# Editing a minibinder against an exo-alpha-sialidase

The target was an exo-alpha-sialidase from Actinomycetota.

Target sequence: MTRAFVGCDLGTVEIDLDDEEVVAVVDEPLERSPPPTVDLPLVVAADAHGSTVVAVVDRRPPLVVSHDGGATWREAGAGLPRGVDVAISPDHPDLVLFATEERLHLSRDGGRFWHALAVELPGIAAVSFVA

Starting binder: VEEALERLREKARRIKERYERFVDEGLAVLLFLIQSRAALKKAVREMRRGGYDEEAIREIRRRYRELVREYAEELRRARRR

Computed backbone of the complex, before any changes:
């Protein structure tokens, strides 16, 4: 049972990623750790685990992924809209959650393929695998 | 078609029951709508995998959305008291 937390207009919403359901809502903002520094233009958000870095950029496609600590990058998320945040699961680094203002998109393969989650939330601003 | 709609109807009823006792009226209705929409999207994915044609899916969607609208109104009215 894999859970994620979404900061949005409702506060912090806990989602079950396997069932794609709202589990809980609390009226508190989602707190995030400072993102890693990424030496790329137009970076909106980023997360890192080991040598994997995923960044949201303010352009299309909205994601870039590195598996060598930021030395080389490939584009990811072709067809996805402008993003606001991204998180890598600390326990399952192939599990990556990408947020737009309206939708959540999940990859189970390190950012190669993305699946839109069925839950839509208003005003998404942040995502995390850690409360 | 009728079997899929009955499963969706049961999901909508359970979601409605979950939020009937929620204190904040606006949040209760909004969460009901969010969860009900998610349930429909998941059900449509499964129907497509199971070979339902798009016309059957469209009809199930239509009937489910009418039910969701009715339940949302019931939630609003119940909380007025």

Every structure and outcome here came from computational prediction, not from measurement.

Variant 1. The edit Y19W lowered predicted affinity relative to the starting design, which remained the incumbent. Y19, on the binder's first helix, had made no stable contact with the target. The variant could not be placed reliably, so its contacts offered no explanation.

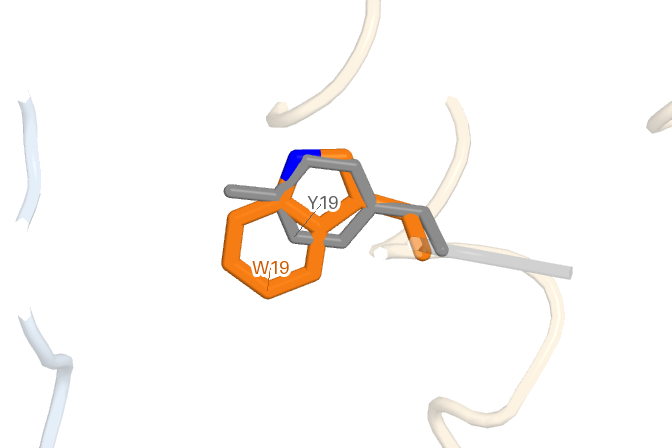
Y19W overlaid on the incumbent's pose, with the old side chain gray and the new one orange; target residues, blue in close-ups, were too distant to draw. Throughout, dashed lines are the polar contacts of just the one model drawn; the description keeps to bonds found in a majority of the models.

Variant 2. Together, R18N and A38R were predicted to be severely damaging. On helix 1, R18 had hydrogen-bonded to the backbone of target V22 and V23, while A38 on helix 2 had rested against target A118 and V119. No dependable binding mode remained. Asparagine may have been too short or arginine too bulky, but the pair could not separate these possibilities.

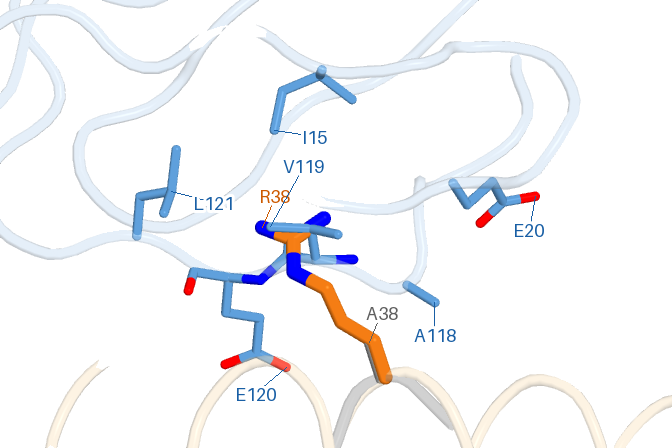
A38R overlaid on the incumbent's pose, near target E20, A118, V119 and L121.

Variant 3. With R18I and R37G, predicted affinity fell steeply, and the binder's placement became uncertain. Isoleucine's side chain could not replace R18's hydrogen bonds to the target strand, nor could glycine keep the salt bridge from R37, on helix 2, to target E120. Either loss might have been responsible, as might glycine's tendency to loosen helices.

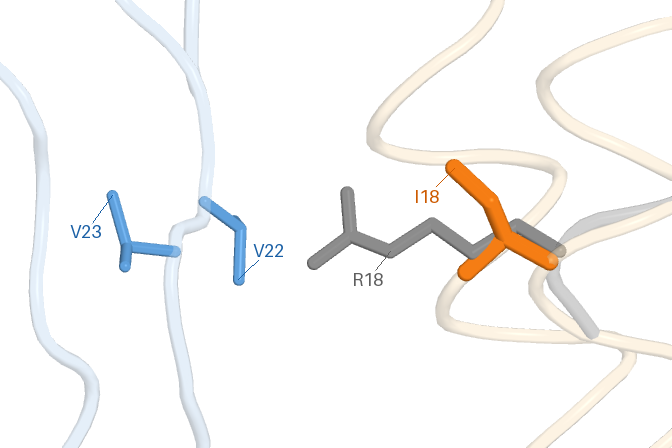
R18I overlaid on the incumbent's pose, beside target V22 and V23.

Variant 4. R37Y alone was predicted to be highly damaging, and it yielded no trustworthy model of the complex. A neutral ring replaced the positive charge that had paired with target E120, suggesting that the starting design relied on that salt bridge.

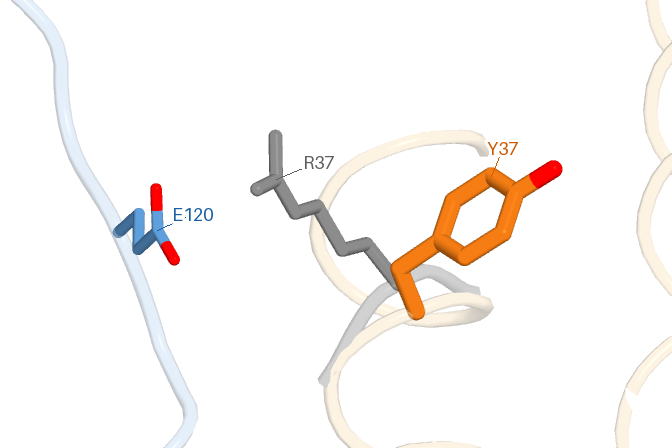
R37Y overlaid on the incumbent's pose, beside target E120.

Variant 5. Predicted affinity rose with Q35N, on helix 2. Asparagine kept glutamine's packing and backbone hydrogen bond with target V22 and also touched target E21. Binder R18 took over from binder K42 in forming a salt bridge to E21, but lost its hydrogen bond to target V23. K42 shifted a hydrogen bond from the backbone of target E20 to that of D18. The shorter amide probably let the helix sit more snugly against the strand. This variant became the incumbent.

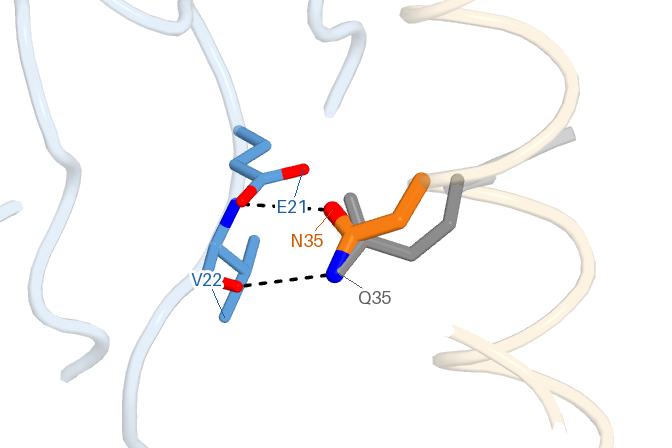
Q35N with target E21 and V22.

Variant 6. Y19W, now made alongside N35, was predicted to be advantageous and was carried forward. Tyrosine had only grazed target V22, whereas tryptophan lay along V22, V23, A24 and V25. Binder L27 also gained contact with target L10, although binder L31 parted from target V25. The larger ring plausibly buried more of this nonpolar strand. The same edit had been damaging in variant 1, so its value depended on Q35N.

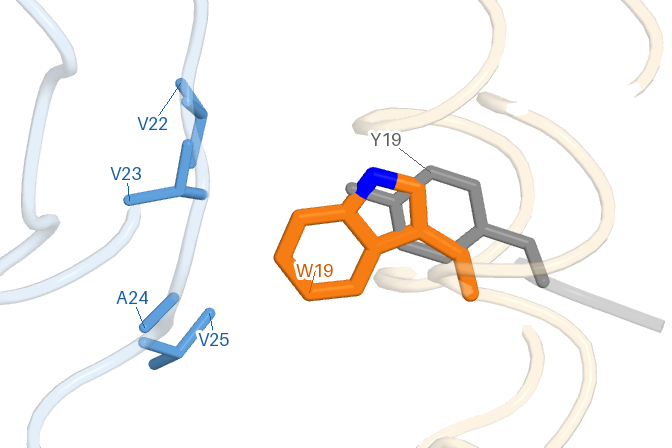
Y19W with target V22, V23, A24 and V25.

Variant 7. N35G caused a large fall in predicted affinity. Glycine made no lasting contact where asparagine had touched target E21 and V22 and hydrogen-bonded to the V22 backbone. Binder L27 and L31 also lost their packing against target L10 and V22, respectively. Removing the side chain likely cost an anchor and may have made helix 2 more flexible.

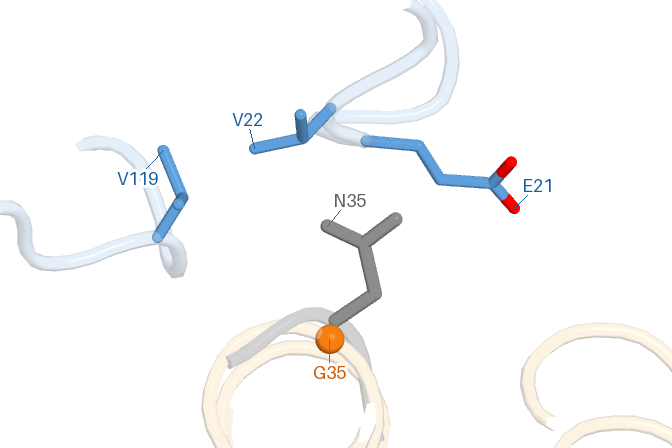
N35G with target E21, V22 and V119.

Variant 8. The helix 2 edits L30E and K41R raised predicted affinity, and both entered the incumbent. E30 lay against target L10, as leucine had. K41 had formed a salt bridge to target E120 while sitting near the positive charge of target R103. R41 kept the bridge without that close approach, packed against target A118 and E120, and hydrogen-bonded to the A118 backbone. Binder R45 also gained a hydrogen bond to the backbone of target A116. These contacts pointed to arginine's broad guanidinium group as the source of the gain, but neither edit was tested alone.

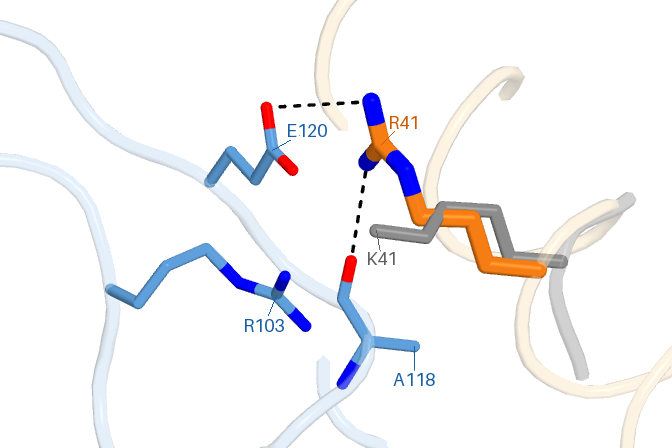
K41R with target R103, A118 and E120.

Variant 9. Combining R18Y with N35T was predicted to be very damaging, and no reliable pose emerged. R18 had supplied a salt bridge to target E21 and a hydrogen bond to the V23 backbone, while N35 had bonded to the backbone of target V22. Both attachments to the strand were probably disturbed, though each edit's share was unknown.

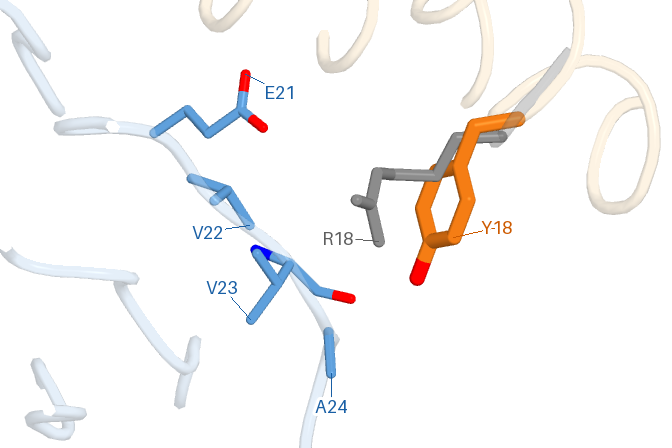
R18Y overlaid on the incumbent's pose, near target E21 through A24.

Variant 10. K42R, on helix 2, left predicted affinity about the same. Lysine had touched target E20 and hydrogen-bonded to the backbone of target D18. Arginine bonded to the backbone of target D19 instead, packed more widely and formed a salt bridge with E20. The added contacts brought no clear benefit, perhaps because pairing charges also costs them hydration. The incumbent kept K42.

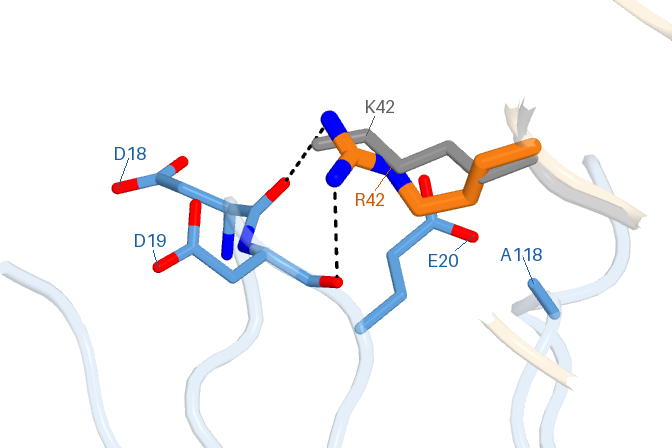
K42R with target D18, D19, E20 and A118.

Variant 11. Predicted affinity fell sharply with L31Y. This helix 2 leucine had nestled against target V22, and the variant could not be positioned with confidence. Tyrosine's bulk and polar hydroxyl may have been a poor match for that nonpolar spot.

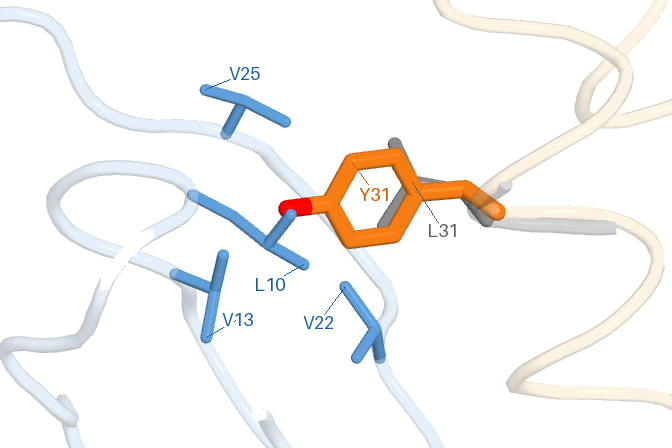
L31Y overlaid on the incumbent's pose, among target L10, V13, V22 and V25.

Variant 12. A38T was predicted to be damaging. Threonine retained alanine's contacts with target A118 and V119 and reached target E21, but binder R18 and N35 both lost their contacts with E21. The branched side chain seemed to unsettle its neighbors in a space suited to a methyl group.

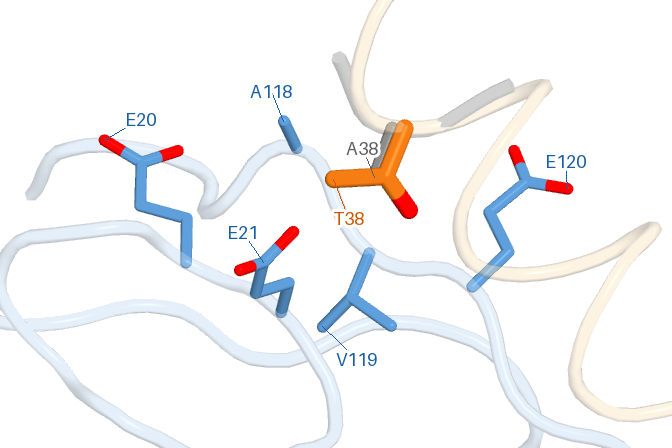
A38T with target E21, A118 and V119.

Variant 13. With R18W, predicted affinity fell. Tryptophan merely brushed target V23, giving up arginine's packing and backbone hydrogen bond there, along with the salt bridge to target E21. Binder W19 also lost contact with target V25. A rigid ring apparently could not stand in for a long, flexible hydrogen-bond donor.

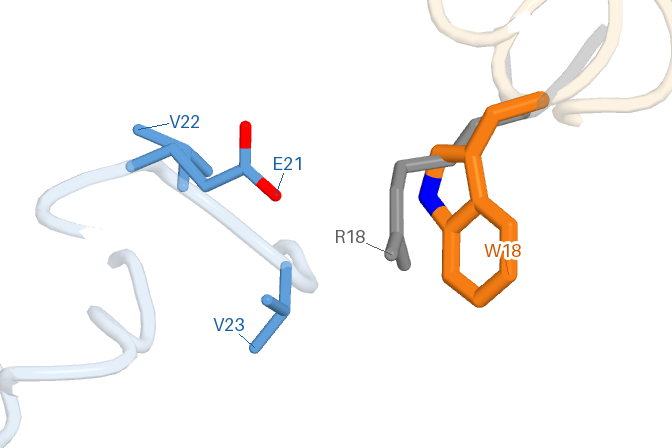
R18W with target E21, V22 and V23.

Variant 14. R18K was predicted to be tolerated, with little change either way, and the incumbent stood. Lysine preserved the packing and backbone hydrogen bond at target V23 but not the salt bridge to target E21. Set beside R18W, this suggested that engaging the strand mattered more than that charge pair.

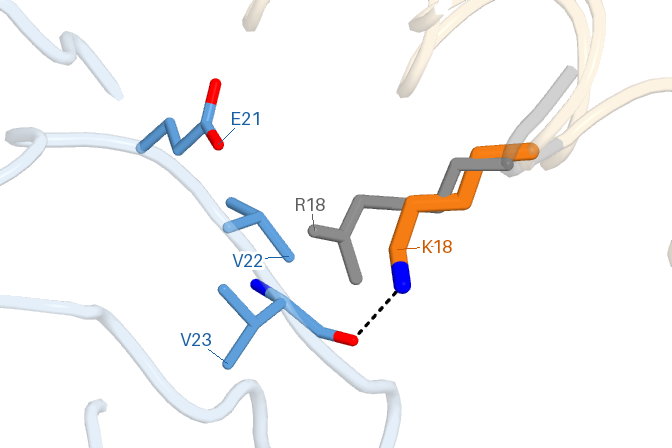
R18K with target E21, V22 and V23.

Variant 15. A38F sent predicted affinity far below the incumbent's. The ring still met target A118 and V119 and added E120, but binder W19 and F22 came away from target V25, and binder R18 lost its hydrogen bond to target V23. Binder R41 also ended up near the like charge of target R103. As with threonine, extra bulk appeared to disrupt the fit elsewhere.

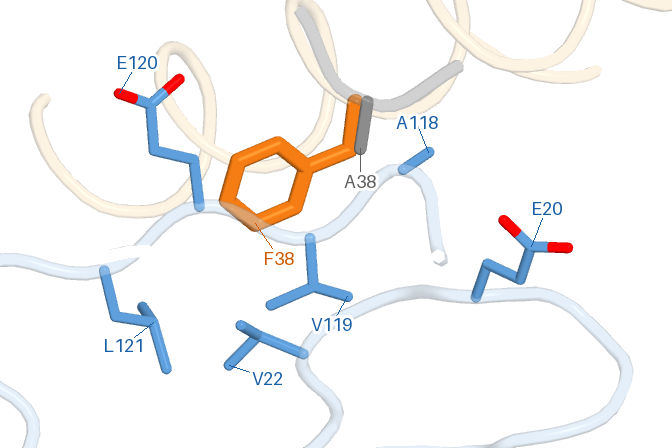
A38F with target V22, A118, V119 and E120.

Variant 16. Predicted affinity was essentially unchanged by E6A, which was not retained. Neither side chain at this helix 1 position made a persistent target contact, which probably explained the indifference.

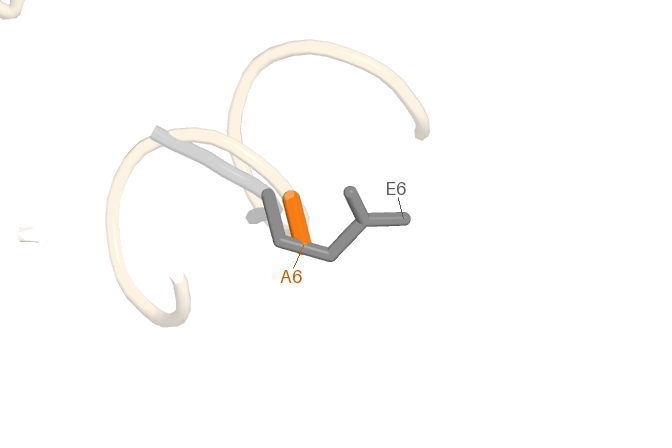
E6A, with no target residue near enough to draw.

Variant 17. Y64F, on helix 3, was predicted to be tolerated but offered no gain and was not kept. Neither ring engaged the target. Binder R45 lost its hydrogen bond to the backbone of target A116, as it also had with R18K, so that bond appeared dispensable.

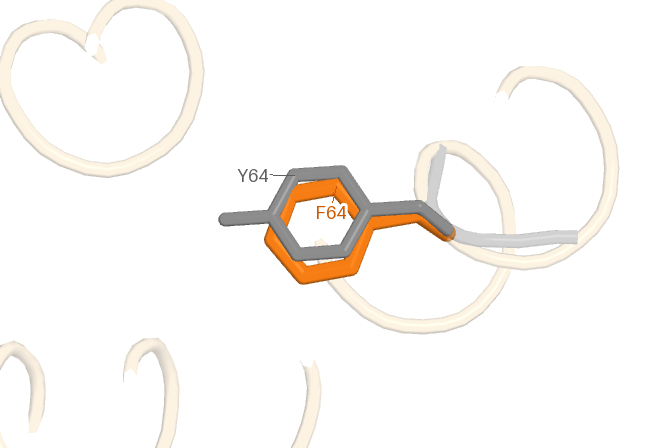
Y64F, with no target residue near enough to draw.

Variant 18. After E30K, predicted affinity held roughly level, and the incumbent stayed. Glutamate had packed against target L10, which lysine only skimmed. Tolerance of a reversed charge implied that the negative charge at binder position 30 contributed little.

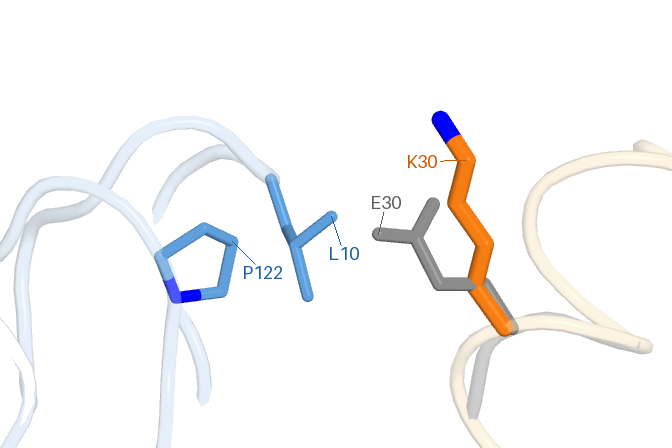
E30K with target L10 and P122.

The best design was variant 8, carrying Y19W, L30E, Q35N and K41R. Its predicted affinity was far above that of the starting design, and its interface was modelled with confidence.

Final binder: VEEALERLREKARRIKERWERFVDEGLAVELFLINSRAALRKAVREMRRGGYDEEAIREIRRRYRELVREYAEELRRARRR

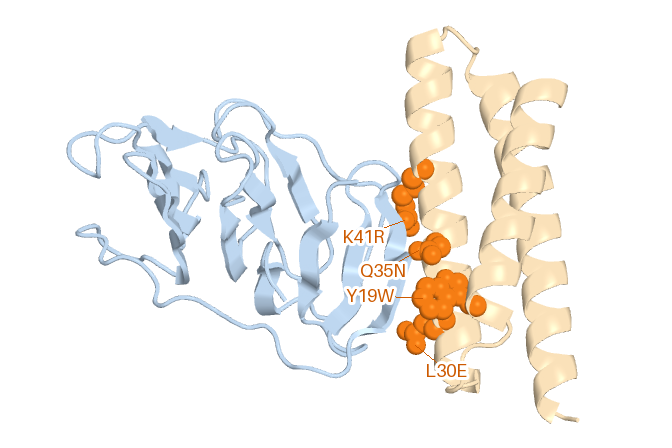
The final complex, with the target pale blue, the binder pale orange and the side chains that differ from the start as orange spheres.

The predictions favored a binder that engaged both the target's E20 to V25 strand and its A116 to L121 loop. Along the strand, they preferred a long, positive hydrogen-bond donor at binder position 18, either arginine or lysine, with leucine at 31 and asparagine at 35. Once that asparagine was present, they favored tryptophan at 19 to cover the nonpolar surface.

Against the loop, the preferred arrangement had a small alanine at binder position 38, with I34 on target L121 and R41 paired with target E120, although R41 was only introduced together with E30. Binder R45 paired with target E20, but neither it nor I34 was varied. Binder R37 seemed important at the start, despite making no steady contact in the final model. The predictions were indifferent to the single edits tried at binder positions 6, 30, 42 and 64. They argued against added bulk at 38, tyrosine at 31 or 37, tryptophan at 18 and glycine at 35.